Client: The target is the arsenate-mycothiol transferase ArsC2 from Clostridiaceae, or possibly one domain of it: MEKKVLFLCSQNAARSQMAEAILNIKGKGRFIAYSAGLNPASKIDSFAIEAMKRDDIDISCKKPKAFMEFGNVNFDFIITLCDKAINECPNCSIDTVTVHWGITDPINFKGTDEEKLESYIKIKKDIMTRINVFLSIPIGKLNKLSLETNMQELENLLNLSLI

My starting design is a 67-residue minibinder: SFSREARELIEEIKRARKKAHPKTKKAFSRLLRFIERIAEISDSDDFIEALKEVLDHIKEKDEELSQ

Here is the predicted structure of the unmutated complex.
């Protein structure tokens, strides 16, 4: 049975939508990915749509949604992408693995439309690297504490602010 | 014991660390300790490939700091 993964960020308009789409493609047969926001936006971010088109992935029909809309879903993994989402897990079971990936919010980048798009493409690559690493972990051989420890150490290695 | 691929990756990381910017030397050392710890659990081909992506990420940062 496929493991259920929630990507949680503030608005569910860019980062978590890209992560959901990428994992559902790369992890098909092993994982089912979902995404939500603490304070969802009204619509998906157009630069996120364009960045994902570069990989032939269409997210244009996705709708930002609140975490509370998943009230009956028991997630195996909850991956937070913004600082405000850390420790937000009202529906966690004792067995839910929680991990934080510190992904910069691309909405704060300034510049031309091309420069903004490039920032979204870089964020997409950061997410892709983390998903590739996540998919490589032998989750069936590790307990919750070991999974959380190893995933956090990998995040620390990838987080440029910790160097 | 480590697989041949894991040992080759460890040696590549050590070579990169030797000539790295001081700030990134710590990142390479942390990657080495992580690999040594995880090799007790698994060193599948998929895991080794993912670690090469992490190595490439650290190398990119090292190049930025060295400019």
């Amino acid at each position: 049975m496929e493991k259920k993964v929630l990507f949680l960020c503030s608005q569910n308009a860019a980062r978590s939508q890209m992560a959901e789409a990428i994992l559902n493609i790369k992890g098909k047969g092993r994982f089912i990915a979902y995404s939500a926001g603490l304070n969802p936006a009204s619509k998906i971010d157009s630069f996120a749509i364009e960045a994902m088109k570069r990989d032939d992935i269409d997210i244009s029909c996705k709708k930002p949604k609140a975490f509370m809309e998943f009230g009956n879903v028991n997630f195996d993994f909850i991956i937070t992408l913004c600082d405000k989402a850390i420790n937000e897990c009202p529906n966690c079971s004792i067995d839910t693995v929680t991990v934080h990936w510190g992904i910069t919010d691309p909405i704060n980048f300034k510049g031309t439309d091309e420069e903004k798009l490039e920032s979204y493409i870089k964020i997409k690559k950061d997410i892709m690297t983390r998903i590739n690493v996540f998919l490589s972990i032998p989750i069936g051989k590790l307990n919750k504490l070991s999974l959380e420890t190893n995933m956090q150490e990998l995040e620390n290695l990838l987080n440029l602010s910790l160097i | 014991s480590f697989s041949r691929e894991a040992r080759e990756l460890i040696e590549e990381i050590k070579r990169a660390r030797k000539k790295a910017h001081p700030k990134t030397k710590k990142a390479f050392s942390r990657l080495l300790r992580f690999i040594e710890r995880i090799a007790e659990i698994s060193d599948s081909d998929d895991f080794i490939e993912a670690l090469k992506e992490v190595l490439d990420h650290i190398k990119e940062k090292d190049e930025e700091l060295s400019q």

Where do they meet?

Consultant: The binder's second and third helices lie against the target's C-terminal region. There the target offers hydrophobic Val133, Pro138, Leu154, Leu157 and Leu158, alongside polar Thr129, Asn132, Ser136, Asn150 and Glu153. Every structure and binding change here is a computational prediction, not an observation. Each candidate adds binder substitutions to the template, the best design so far, and is compared with it.

Client: Does L51I do anything to binding at all?

Consultant: Not really, it's predicted to be neutral. Leu51, on the binder's third helix, only grazes the target's Leu154, and its isomer Ile makes no lasting contact. The starting design remains the template.

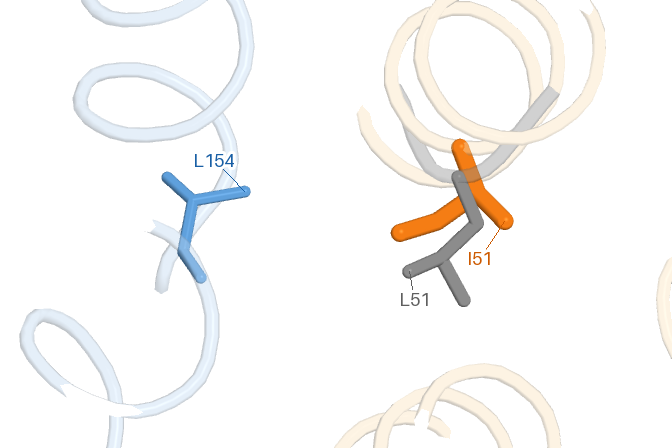
L51I near Leu154, with the old side chain in gray, the new one in orange and the target in blue. In every panel, a dashed line is a polar contact in that particular model; the discussion ignores those that don't recur across predictions.

Client: Does F34G/I58M improve complementarity at the interface?

Consultant: No, predicted binding worsens, and the complex cannot be placed with confidence. In the template, Phe34 on the second helix covers the target's Asn150, Glu153, Leu154 and Leu157, while Ile58 on the third brushes Leu157. Glycine removes that ring and tends to loosen helices, but either substitution could be responsible.

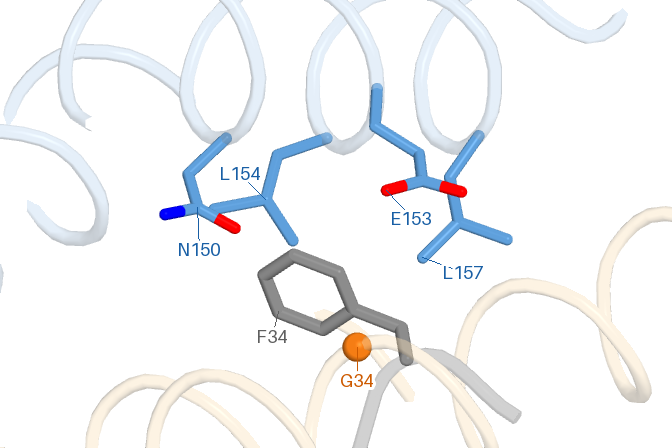
F34G with target residues Asn150, Glu153, Leu154 and Leu157.

Client: Does F34R impair binding?

Consultant: No, modelled binding is left intact. Arg34 still lies against the target's Glu153 and Leu154 and hydrogen-bonds to Asn150, while the binder's Arg37 loses its own bond to Asn150. The trade may simply even out, and the template stays.

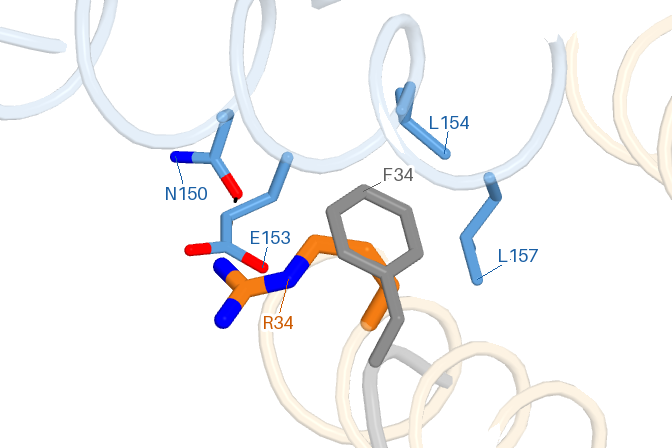
F34R beside the target's Asn150, Glu153, Leu154 and Leu157.

Client: Should I prioritize I38L when choosing which binders to make?

Consultant: There's no particular reason to, as computed binding is unchanged. On the binder's second helix, Leu38 rests against the target's Asn150 just as the similarly sized Ile does.

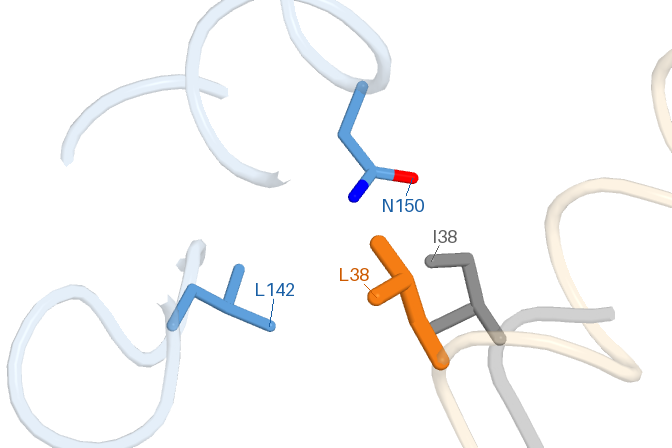
I38L with the target's Leu142 and Asn150.

Client: What's F34Y likely to do to binding?

Consultant: Likely nothing, the predictions say. Tyr34 keeps the ring's contacts with the target's Asn150, Glu153 and Leu154 but not Leu157, and the binder's Arg37 loses its hydrogen bond to Asn150. The added hydroxyl brings no apparent benefit.

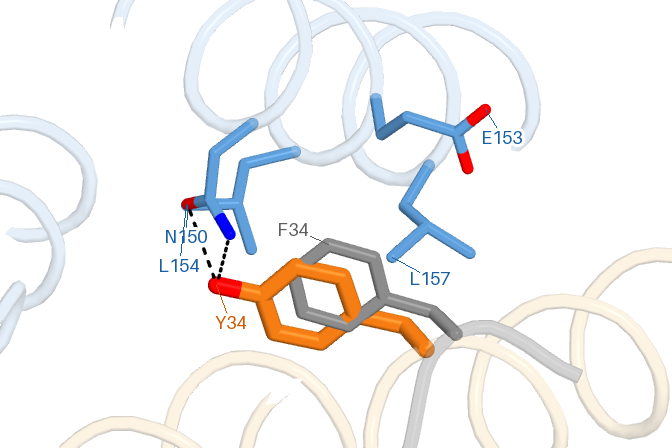
F34Y among target residues Asn150, Glu153, Leu154 and Leu157.

Client: Does K23F do anything to binding?

Consultant: Not really, it comes out neutral in the model. Lys23 on the second helix touches the target's terminal Ile163, and so does Phe. A chain end is often mobile, which may explain why a more hydrophobic partner gains nothing.

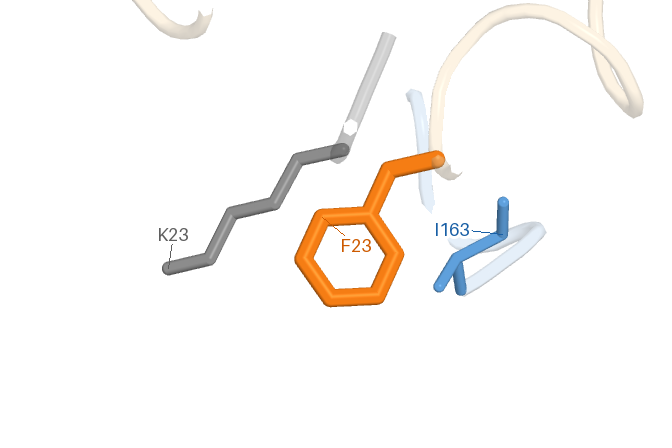
K23F next to the target's Ile163.

Client: Does F47L improve the fit to the target?

Consultant: No, predicted binding is unchanged. Phe47 on the third helix sits against the target's Ser136, and the smaller Leu maintains that contact. We keep Phe.

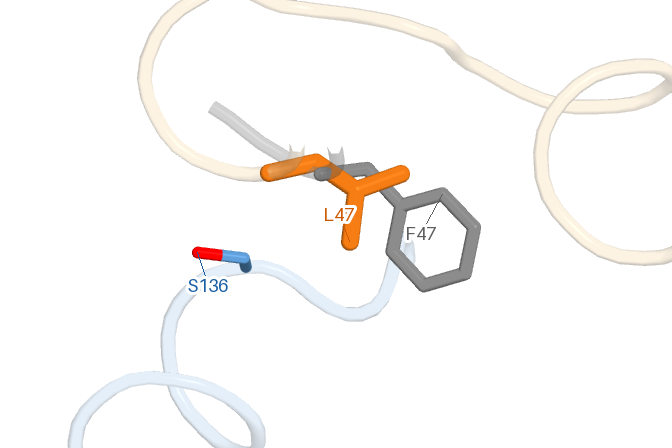
F47L next to the target's Ser136.

Client: Does A27W/R37Y impair binding?

Consultant: No, binding is expected to hold steady. Both sit on the second helix. Ala27 skims the target's Leu157, whereas Trp reaches Leu160, and Tyr37 leans on Asn150 in place of Arg's hydrogen bond. The binder's Asp43 also gains a salt bridge to the target's Lys141. Gains and losses could be cancelling, and neither substitution is kept.

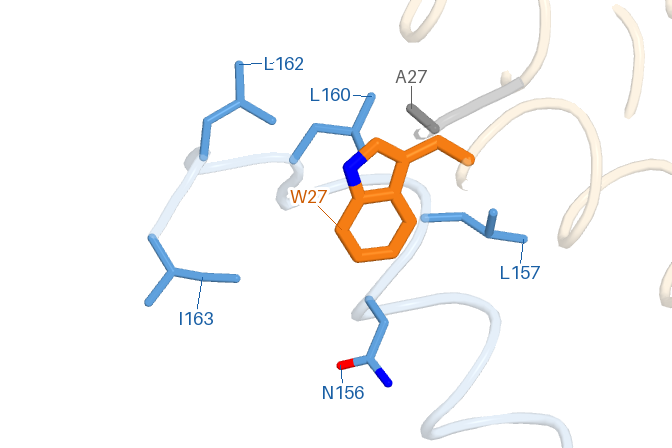
A27W with the target's Asn156, Leu157, Leu160, Leu162 and Ile163.

Client: Should I prioritize F34I?

Consultant: Yes, predicted binding rises sharply, and this becomes the template. Ile34 retains the target's Glu153 and Leu154 but gives up Asn150 and Leu157. The binder's Ile38 now reaches the target's Pro138, although its Glu53 loses a hydrogen bond to Asn132. Since Phe, Tyr and Arg fare alike, my inference is that a compact hydrophobic side chain lets the helix seat better than a large one does.

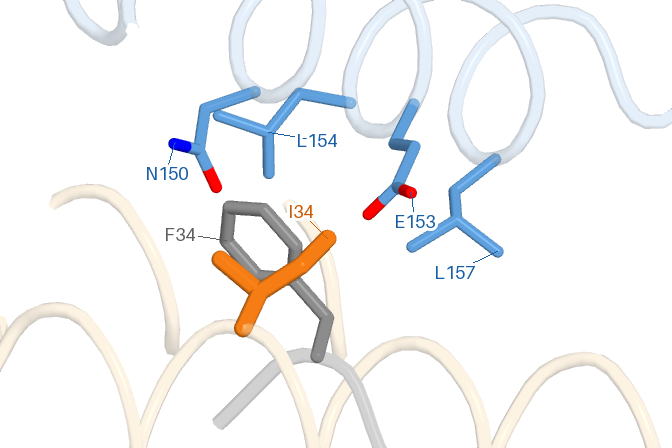
F34I beside the target's Asn150, Glu153, Leu154 and Leu157.

Client: What's L51I likely to do on this template?

Consultant: Likely enhance binding, according to the model, so it is carried forward. Leu and Ile both only graze the target's Leu154, so the contacts don't explain the gain. The same substitution is neutral alongside Phe34, which suggests that the binder's positions 34 and 51 influence each other.

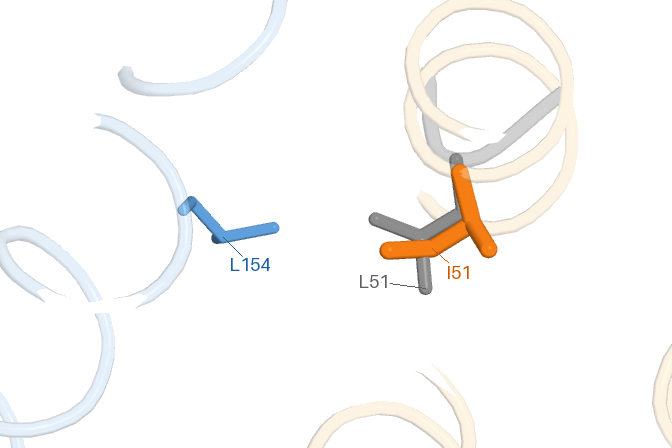
L51I near the target's Leu154.

Client: Does A27G/I51M do anything to binding?

Consultant: Yes, it strengthens predicted binding, and both substitutions join the template. Met51 settles against the target's Leu154, which Ile only brushes. Gly27 keeps Ala's faint contact with Leu157 and loses the one with Ile163, while the binder's Glu53 regains its hydrogen bond to Asn132. Methionine's flexible reach plausibly helps, but the credit belongs to the pair.

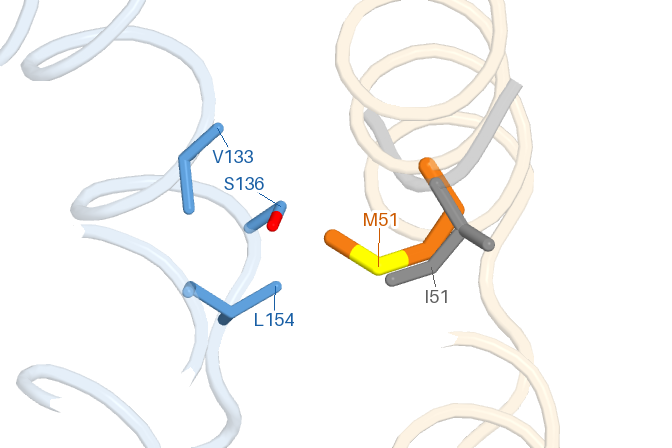
I51M with the target's Val133, Ser136 and Leu154.

Client: Does I38Y/E49Q improve complementarity?

Consultant: No, modelled binding worsens greatly. Ile38 touches the target's Pro138 and Asn150, and Tyr extends to Ile137 and Leu142 as well. Position 49, on the third helix, has no lasting target contact as Glu or Gln. The ring may be too bulky despite its wider reach, though this candidate cannot separate the substitutions.

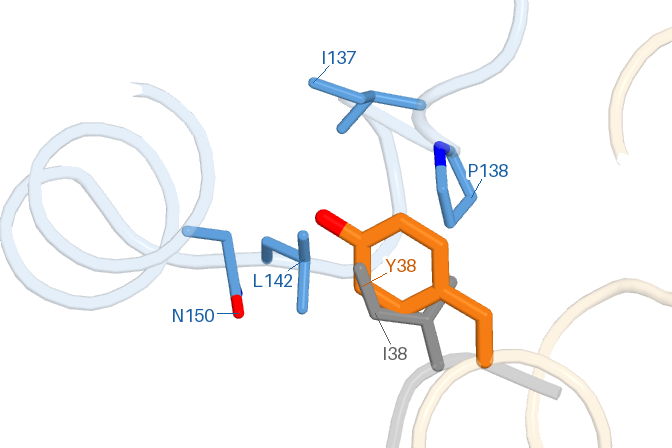
I38Y among the target's Ile137, Pro138, Leu142 and Asn150.

Client: Does F47I impair binding?

Consultant: Yes, severely, in the prediction. Ile47 still meets the target's Ser136, but the binder's Ile38 leaves Asn150, and its Ile41 picks up Pro138 and Leu142. That suggests the binder shifts to a less favorable position when a short, branched side chain replaces the ring.

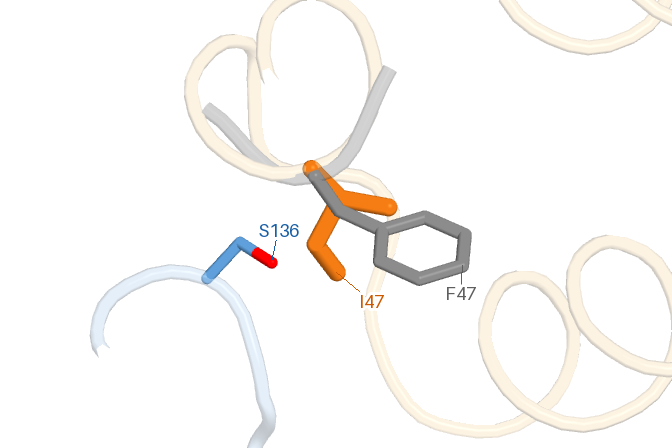
F47I next to the target's Ser136.

Client: Should I prioritize D43G?

Consultant: No particular reason, since expected binding is the same. This position lies in the loop between the binder's second and third helices, and neither Asp nor Gly holds a contact with the target here.

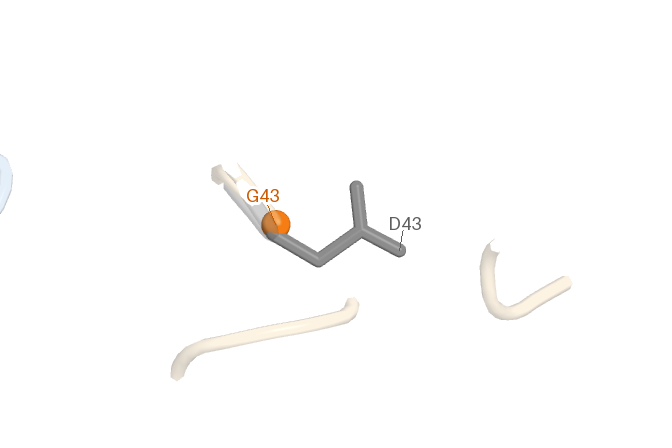
D43G, with no target residue close enough to be drawn.

Client: What's E53L likely to do?

Consultant: Likely nothing to computed binding. Glu53 on the third helix hydrogen-bonds to the target's Thr129 and Asn132, while Leu merely skims Asn132. Such bonds compete with water, so their net value may be small. Glu stays.

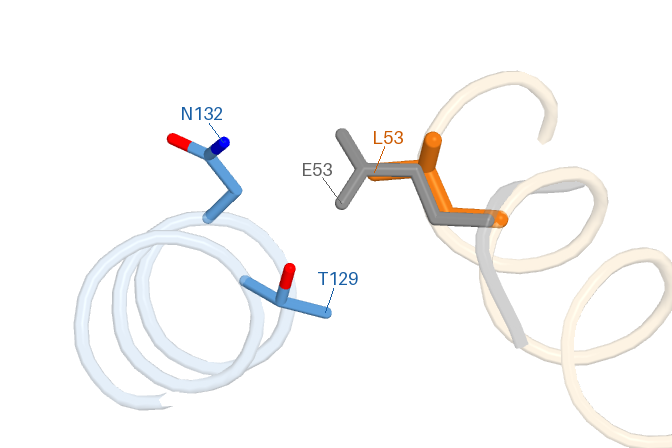
E53L with the target's Thr129 and Asn132.

Client: Does L65I do anything to binding?

Consultant: Not really, the prediction is neutral. Leu65, near the end of the binder's third helix, has no regular partner on the target, and Ile makes only glancing contact with Ile163.

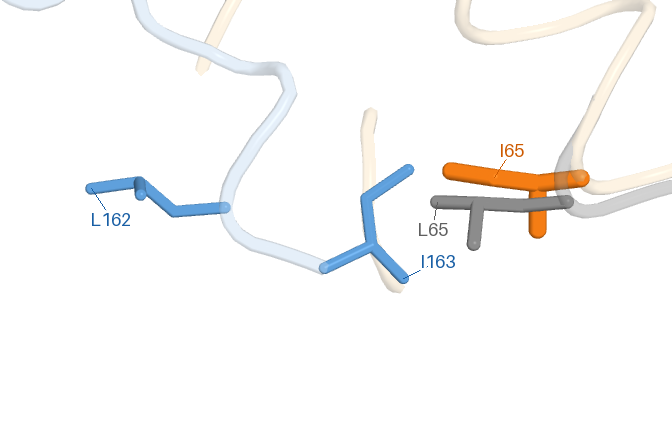
L65I near the target's Leu162 and Ile163.

Client: Does F47L improve complementarity on the current template?

Consultant: No, predicted binding worsens. Both side chains touch the target's Ser136, so the contacts offer no explanation. Leu is tolerated in the starting design, so the ring seems to matter more once the surrounding interface has changed.

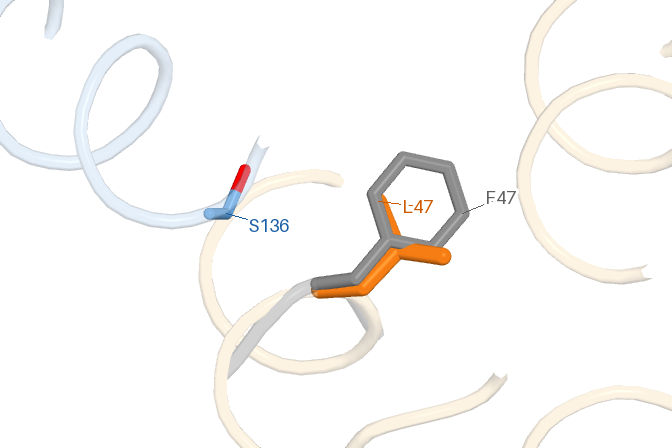
F47L beside the target's Ser136.

Client: Does I38Y alone impair binding?

Consultant: Yes, modelled binding is badly impaired. Tyr38 reaches the target's Leu142 and hydrogen-bonds to Asn150, but loses Ile's contact with Pro138. Tyr is thus enough to cause a large predicted drop without E49Q. With Leu tolerated earlier, excess bulk is a reasonable explanation.

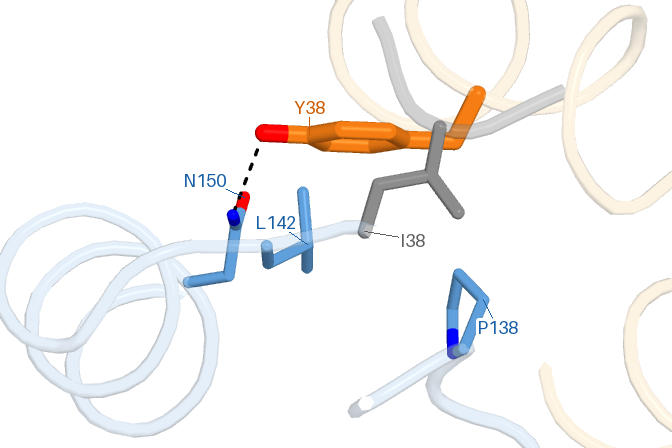
I38Y with the target's Pro138, Leu142 and Asn150.

Client: Which design comes out best overall?

Consultant: The one carrying A27G/F34I/L51M, which is predicted to bind far better than the start, with a confidently modelled interface: SFSREARELIEEIKRARKKAHPKTKKGFSRLLRIIERIAEISDSDDFIEAMKEVLDHIKEKDEELSQ

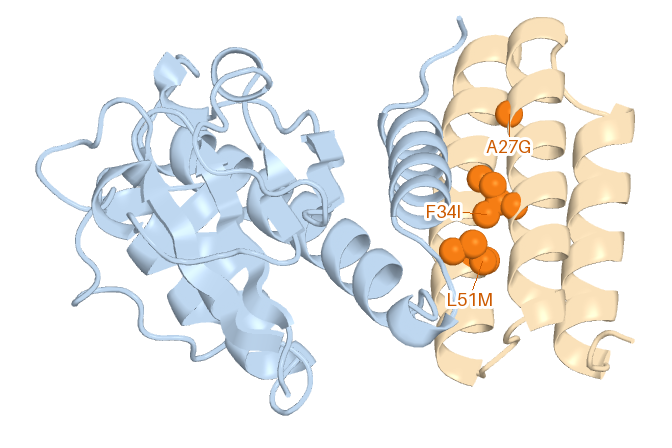
The final complex, with the target in pale blue, the binder in pale orange and side chains that differ from the start as orange spheres.

Client: So what does this target want from a binder?

Consultant: The predictions favor well-fitted hydrophobic side chains over its Leu154, Leu157 and Leu158. On the binder, that means compact Ile34 and flexible Met51 against Leu154, the latter supported only together with Gly27. Leu31, Val54, Ile58 and His57 help cover this patch, though none is varied alone. The predictions also favor a medium-sized aliphatic residue at binder position 38, by the target's Pro138 and Asn150, and Phe at 47, against Ser136.

The polar contacts look more negotiable. The binder's Arg37 bonds to the target's Asn150 and Glu153, and its Glu53 to Thr129 and Asn132, yet candidates replacing either show little predicted change. The same goes for the substitutions at binder positions 23, 43 and 65.

The predictions argue against Tyr at 38, Ile or Leu at 47 in the final design, and Gly34 combined with Met58. Large side chains at 34 fall well short of Ile. At this site, fit appears to matter more than how much of the target a side chain touches.